# A minibinder for a Pricia receiver domain

Our target is a response regulator receiver domain-containing protein from Pricia, or possibly one domain of it.

Here is the target sequence: MSKNILIIDDDIVSQFALRYTIQQANSDCEVLTCDGAQEGLGILSNLLKAGKNLPDCIFLDLDMPDLDGWDFLDRYRTIGDMANRTKVFILSTFTSSVDRDRAKNHSMVEGFYDKPLSRNSVHQILKFRLD

And here is our starting minibinder, 75 residues long: SRERRRALIARHLAILARSQGIELSPEERRLLYRKIDRELDAAVRGVRTDEEYNRAMQLVVAKVFEEFLEERARR

A model of the two together, with the target as the first chain:
């Protein structure tokens, strides 16, 4: 079953690595990438304005300049009831226990993973963590 | 400098290889480096900021690594 996926990460190498792994796991996934939280919010706003569905999931980097991943989540929550259907997976290079606990207790966050996301983790997410 | 460029390219290649669960041989690393270095010379003409340079490097590295993966899959 195909999925619409948005990757929000300012690191182009990280974006590529994840997109390639997702497409190897399921070539029917529609993968869109963007370089930061503000661009990601713009994409989501445009989808809503056009009456289109939001992504099935978002892979969200925490460590971004200007607006970080937590700033993104705060703003994304204001989109309303449609945001509850999108599953958010946080990715981080430098995992702190504080960030991991915050993610675990965040109502919008489905999972928290270290970068780079392994092939096994991607397969499990695509098969078992997306409804 | 060429030394810094080489180190950054090697770091990006290591990240990419790890993400795909592969180990690059010394020969593969050298060949990838030389192709990336050559393409980057062209890509950075007129680049004026460190941000633009780093972005160009990441794009070239990702492109060349993808081509490498495709060639590997055909064997």
């Amino acid at each position: 079953m195909s999925k619409n996926i948005l990757i929000i990460d300012d690191d182009i190498v990280s974006q590529f690595a994840l997109r390639y792994t997702i497409q190897q796991a399921n070539s029917d996934c529609e993968v869109l990438t963007c370089d930061g939280a503000q661009e990601g919010l713009g994409i989501l706003s445009n989808l809503l304005k056009a009456g289109k569905n939001l992504p099935d999931c978002i892979f969200l980097d925490l460590d971004m300049p200007d607006l970080d991943g937590w700033d993104f989540l705060d703003r994304y929550r204001t989109i309303g009831d449609m945001a509850n259907r999108t599953k958010v997976f946080i990715l981080s290079t430098f995992t702190s226990s504080v960030d991991r606990d915050r993610a675990k207790n965040h109502s919008m966050v489905e999972g928290f993973y270290d970068k780079p996301l392994s092939r096994n983790s991607v397969h499990q997410i695509l098969k078992f963590r997306l409804d | 400098s060429r030394e810094r460029r080489r180190a950054l390219i090697a770091r990006h290649l290591a990240i990419l290889a790890r993400s795909q669960g592969i180990e690059l041989s010394p020969e593969e690393r050298r060949l990838l480096y030389r192709k990336i270095d050559r393409e980057l010379d062209a890509a950075v003409r007129g680049v004026r900021t460190d941000e633009e340079y780093n972005r160009a490097m990441q794009l070239v590295v990702a492109k060349v690594f993808e081509e490498f993966l495709e060639e590997r899959a055909r064997r």

The site on the target has a helical portion, made of Ile12, Val13, Phe16, Ala17, Tyr20, Thr21, Gln24 and Arg119. Its loops contribute Asp11, Lys115, Pro116, Leu117 and Ser118. The binder approaches with helices 1 and 3.

Every structure and binding effect we discuss is computed, not measured. Each round makes one or more substitutions in the best design so far, which we call the incumbent.

## Helix 1 at the target's Val13 and Pro116

We begin with I15T, and this variant is predicted to bind the target about as well as the starting design. The binder's Ile15 only grazes the target's Val13, and so does the smaller, more polar threonine. So marginal a contact probably leaves little to gain or lose. We keep isoleucine.

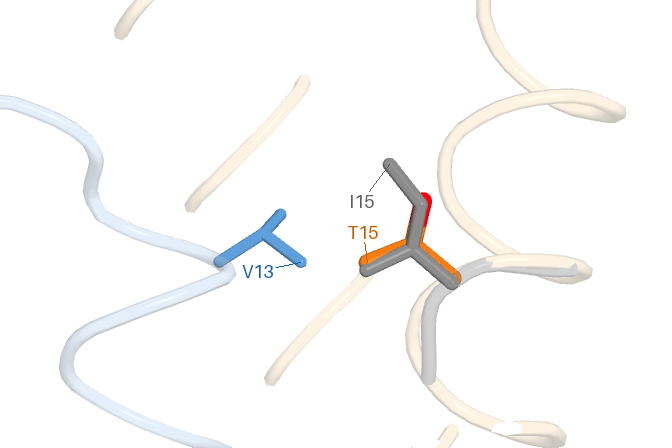
I15T beside the target's Val13, with the old side chain in gray, the new one in orange and target residues in blue. Throughout, dashed lines are the polar contacts of just the one model drawn; only those that persist from model to model count as bonds in the text.

Following S19H in round two, the modelled complex shows greatly impaired binding. The binder's Ser19 rests against the target's Pro116, whereas with histidine no reliable arrangement of the complex emerges. The ring may be too large for a space that suits serine, so serine stays.

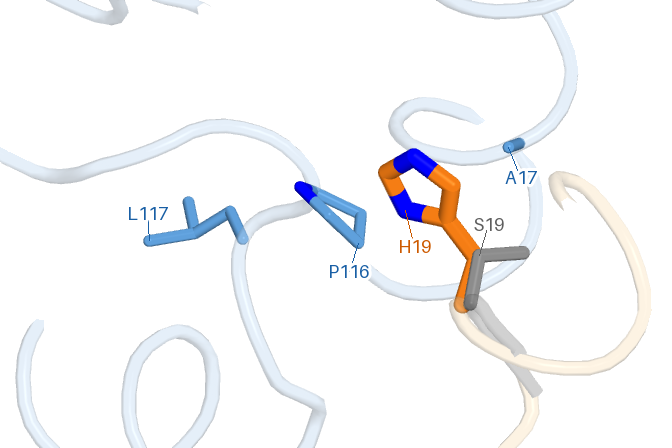
S19H with the target's Ala17, Pro116 and Leu117.

## Both helices around the target's Phe16

With E66D in place on helix 3, predicted binding is far weaker than for the incumbent. The binder's Glu66 lies against the target's Phe16, and the aspartate variant cannot be placed with confidence. The charge is the same, which suggests that the shorter reach is the trouble in this design. The incumbent stands.

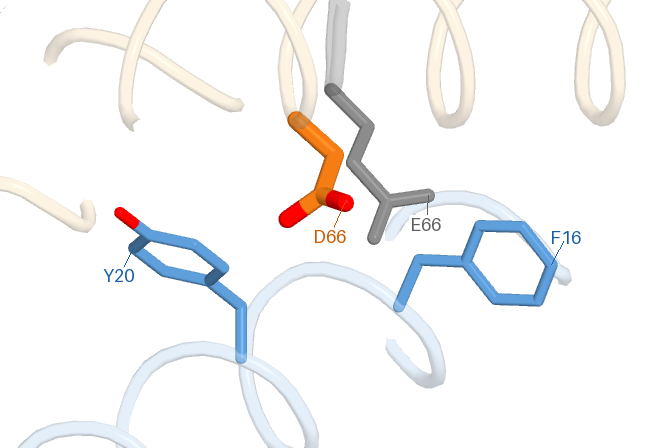
E66D with the target's Phe16 and Tyr20.

In round four, introducing A62T is expected to raise binding. Ala62, on the binder's helix 3, touches only the target's Phe16, while threonine reaches Ile12 and Val13 as well. Its short, branched side chain plausibly fills more of this hydrophobic patch. We carry A62T forward.

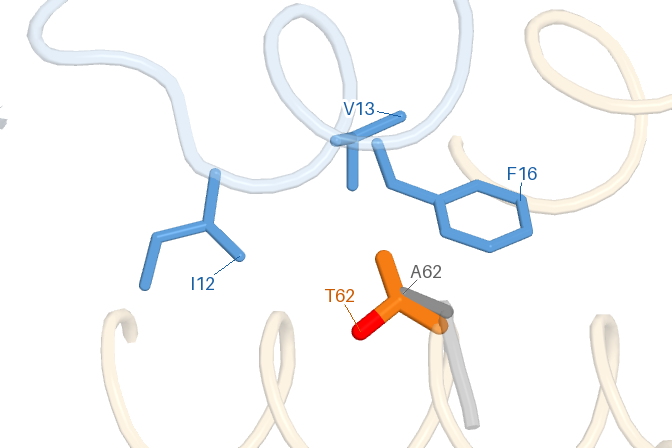
A62T with the target's Ile12, Val13 and Phe16.

Next, on helix 1, the H12M variant is predicted to bind worse than our new incumbent. The binder's His12 sits against the target's Val13. Methionine meets the target's Ile12 and Phe16 instead, and the binder docks differently. With the whole arrangement changed, we cannot blame a single contact. We retain histidine.

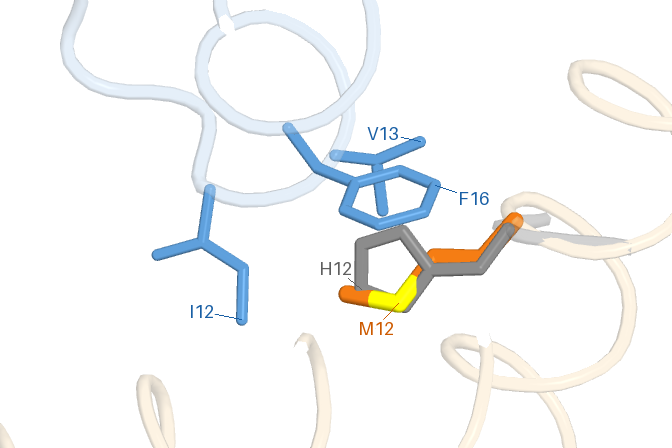
H12M with the target's Ile12, Val13 and Phe16, the old binder laid onto the new pose.

Following L16M, also on helix 1, the computed binding is greatly impaired. Leucine and methionine both touch the target's Val13 and Phe16, so the contacts do not explain the loss. Perhaps branched leucine fits more snugly than the flexible methionine. The binder keeps Leu16.

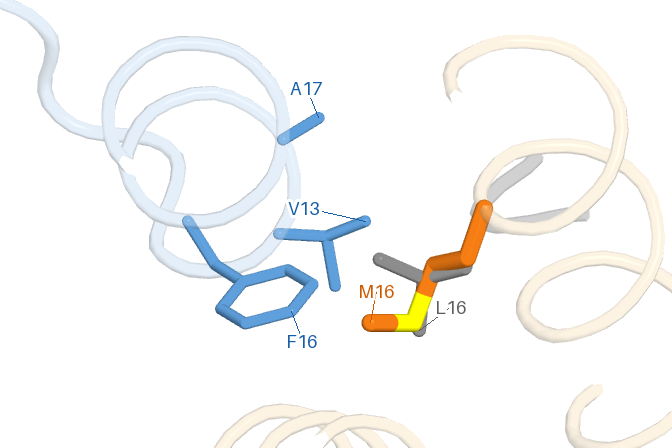
L16M with the target's Val13, Phe16 and Ala17.

With T62M in round seven, modelled binding is far weaker than for the incumbent. The binder's Thr62 nestles among the target's Ile12, Val13 and Phe16, but methionine yields no trustworthy complex. Taking alanine, threonine and methionine together, we might infer room for a small branch but not a long chain. Threonine stays.

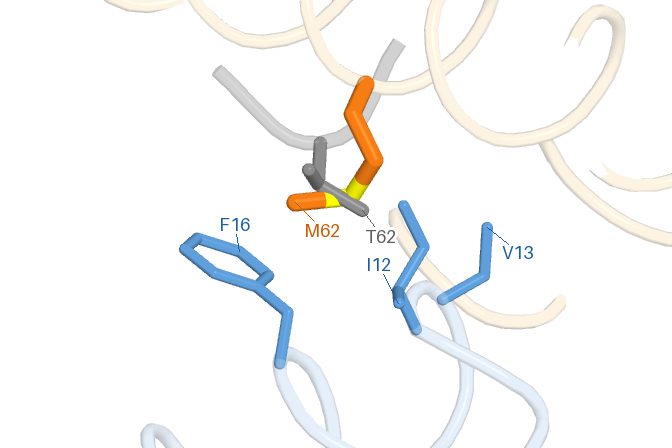
T62M with the target's Ile12, Val13 and Phe16.

## The target's Pro116 loop and Tyr20

Introducing R18W on helix 1 is predicted to lower binding sharply. The binder's Arg18 leans on the target's Pro116. Tryptophan keeps that contact and adds the target's Ser118, but the binder's Ser19 loses touch with the proline. The bulky ring may be displacing its neighbour, so an extra contact need not be a gain. We keep arginine.

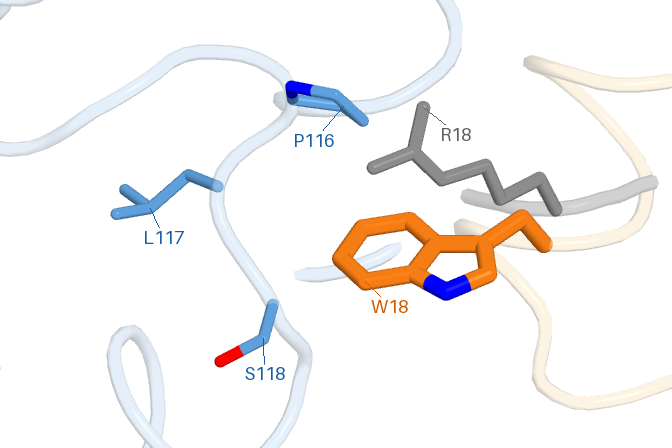
R18W with the target's Pro116, Leu117 and Ser118.

Round nine returns to E66D, and this time the variant is predicted to bind better than the incumbent. Where glutamate lies against the target's Phe16, aspartate hydrogen-bonds to the target's Tyr20 and Gln24 and rests on that tyrosine.

The binder also shifts. Its Arg11 gains a salt bridge to the target's Asp11 and a contact with Val13, and its His12 reaches the target's Phe16. In exchange, the binder's Leu16, Ser19 and Gln20 let go of the target's Val13, Pro116 and Tyr20, respectively.

Only A62T separates this variant from the one in round three, so the predicted effect at position 66 depends on position 62. Threonine may support a placement in which the shorter acid finds polar partners. E66D joins the incumbent.

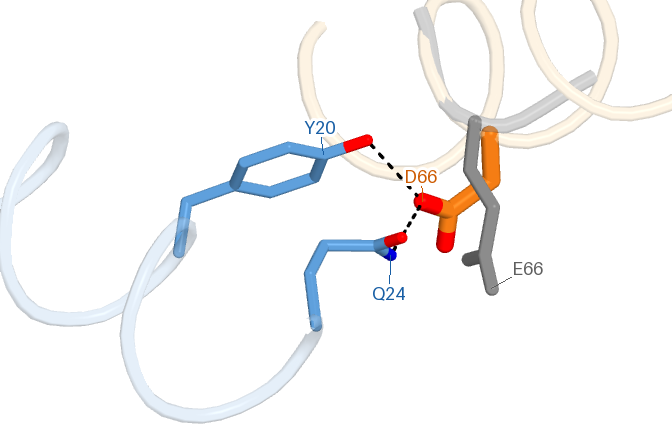
E66D with the target's Tyr20 and Gln24, the old binder laid onto the new pose.

## The binder's contact face and its surroundings

Following I9R, H12M and I15T together, all on helix 1, the modelled complex shows improved binding. Position 9 has no lasting target contact as either isoleucine or arginine. Met12 takes over histidine's contacts with the target's Val13 and Phe16, a nonpolar surface that should suit it. Thr15 keeps isoleucine's contacts with the target's Ala17 and Pro116 and adds Val13. Nearby, the binder's Ser19 gains a hydrogen bond to the target's Thr21.

Neither H12M nor I15T helps alone in the earlier rounds, but the incumbent has since changed, and we cannot assign the credit. All three go forward.

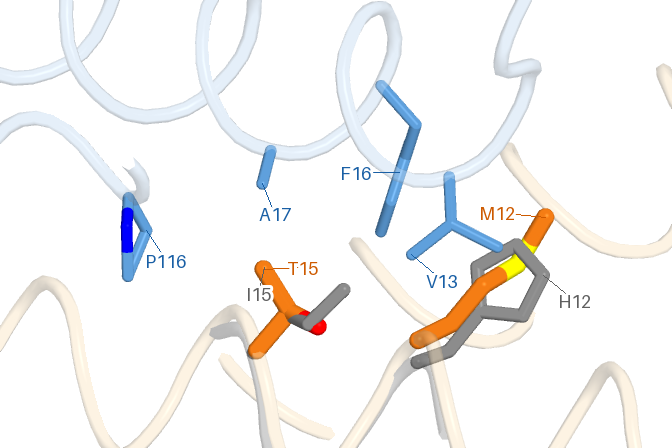
I15T and H12M with the target's Val13, Phe16, Ala17 and Pro116.

With R38A on helix 2, predicted binding is about the same as for the incumbent. Neither side chain steadily engages the target, which probably explains why removing the charge matters so little. The binder keeps Arg38.

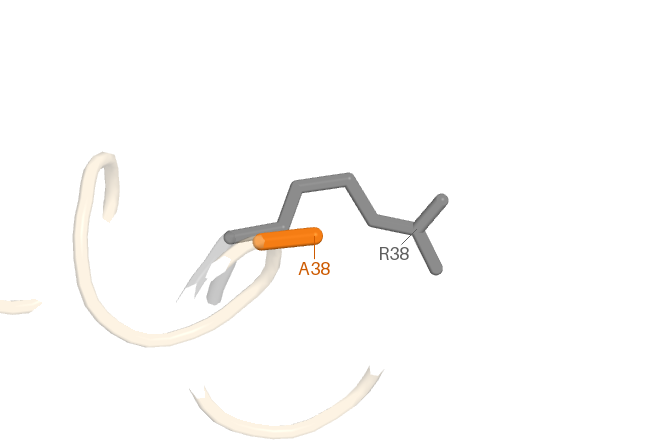
R38A, with no target residue close enough to be drawn.

In round twelve, introducing R11H, R18W and D66M is expected to lower binding drastically. In the incumbent, Arg11 pairs with the target's Asp11 and touches Val13, Arg18 meets the target's Pro116, and Asp66 hydrogen-bonds to and rests on the target's Tyr20. The variant has no dependable docking to compare. Losing those polar interactions could be costly, and R18W fares badly alone in round eight, but we cannot apportion the damage. We adopt none of them.

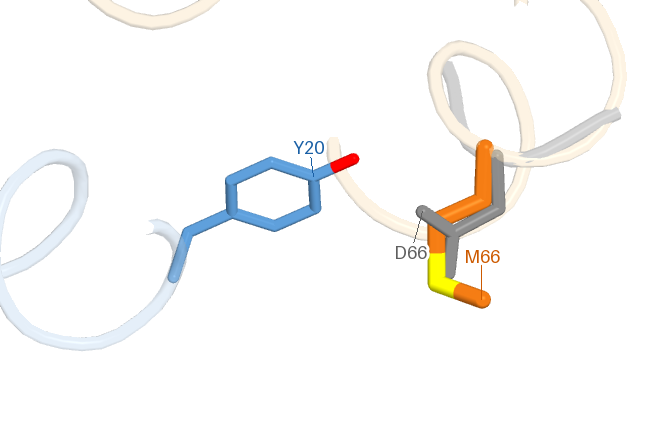
D66M with the target's Tyr20, the variant laid onto the earlier design's pose.

## Around the target's Asp11 and Ile12

The A10E variant is predicted to bind the target better. Neither alanine nor glutamate at this helix 1 position makes a steady target contact, yet the binder's Leu8 now meets the target's Ile12 and Val13. The effect seems indirect, perhaps through a small adjustment of the helix. This variant becomes the incumbent.

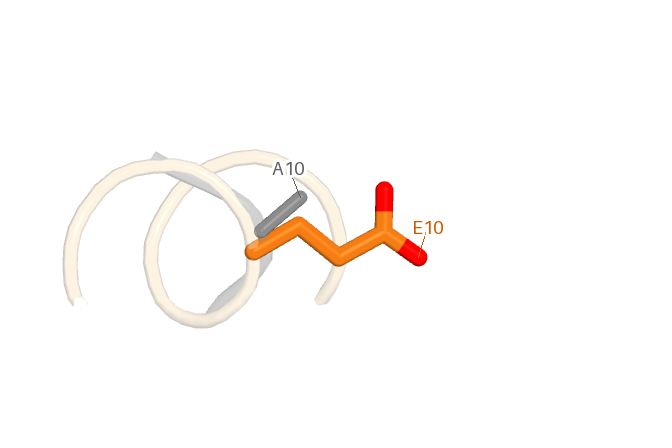
A10E, with no target residue near enough to be drawn.

Following R11K, the computed binding is essentially unchanged. Lysine preserves the contact with the target's Val13 but, despite its positive charge, lacks arginine's salt bridge to the target's Asp11. That bridge therefore appears dispensable, at least with lysine here. Arginine stays.

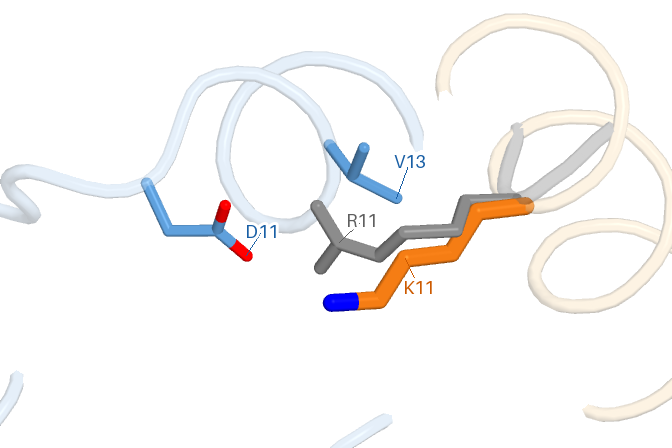
R11K with the target's Asp11 and Val13.

With Q58M on helix 3, modelled binding roughly matches the incumbent's. Glutamine touches the target's Phe16, and methionine touches both Phe16 and Ile12. The added hydrophobic contact brings no clear benefit, so we keep glutamine.

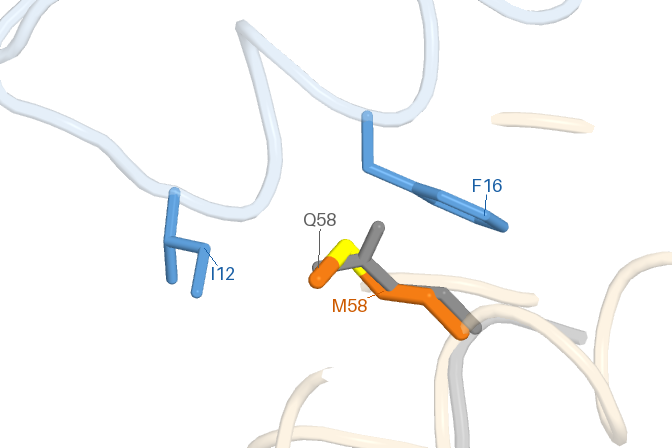
Q58M with the target's Ile12 and Phe16.

Introducing R11Y is predicted to lower binding. Tyrosine still touches the target's Val13 and replaces the salt bridge to Asp11 with a hydrogen bond. The binder's Gln20 even gains a contact with the target's Tyr20 and a hydrogen bond to Thr21. Since lysine does without the bridge, the likelier problem is the missing positive charge or the rigid ring. The incumbent stands.

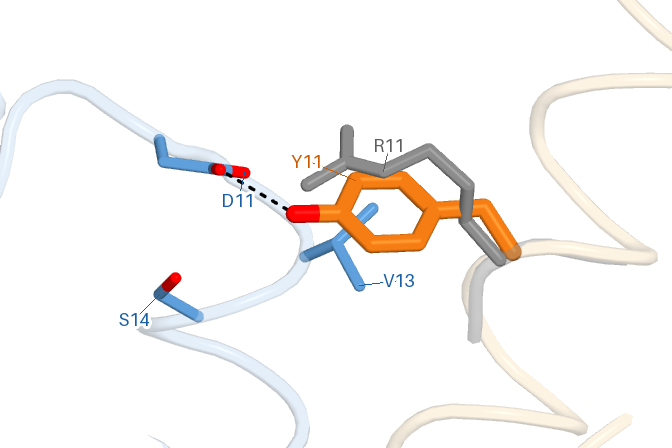
R11Y with the target's Asp11, Val13 and Ser14.

## The interface as a whole

Our best design comes from round thirteen. It carries I9R, A10E, H12M, I15T, A62T and E66D, has a confidently modelled interface, and is predicted to bind far better than the start.

Here is its sequence: SRERRRALRERMLATLARSQGIELSPEERRLLYRKIDRELDAAVRGVRTDEEYNRAMQLVVTKVFDEFLEERARR

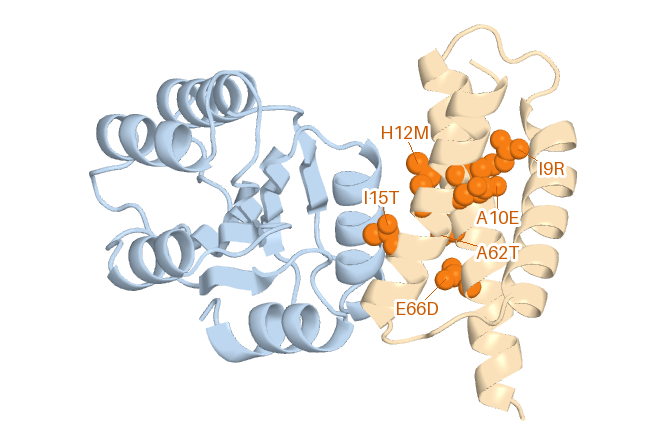
The whole final complex, with the target in pale blue, the binder in pale orange and side chains that differ from the start as orange spheres.

So what does this target want? The predictions favor covering its Ile12, Val13, Phe16 and Ala17 with largely nonpolar side chains: the binder's Leu8, Met12, Thr15 and Leu16, joined from helix 3 by Val61 and the polar Asn54 and Gln58. Around the target's Tyr20, they favor the binder's compact Thr62 together with Asp66, a short acid that hydrogen-bonds to both that tyrosine and the target's Gln24. The binder's Phe65 lies against the same ring.

At the edges, they favor a flexible, positive side chain at binder position 11, arginine at 18 against the target's Pro116, and a small serine at 19 that can hydrogen-bond to the target's Thr21. They disfavor the rings tried at those three positions, and methionine at 16 or 62. Above all, they favor judging each side chain in context: Asp66 helps only once Thr62 is present, and Met12 is favored only as part of a combination.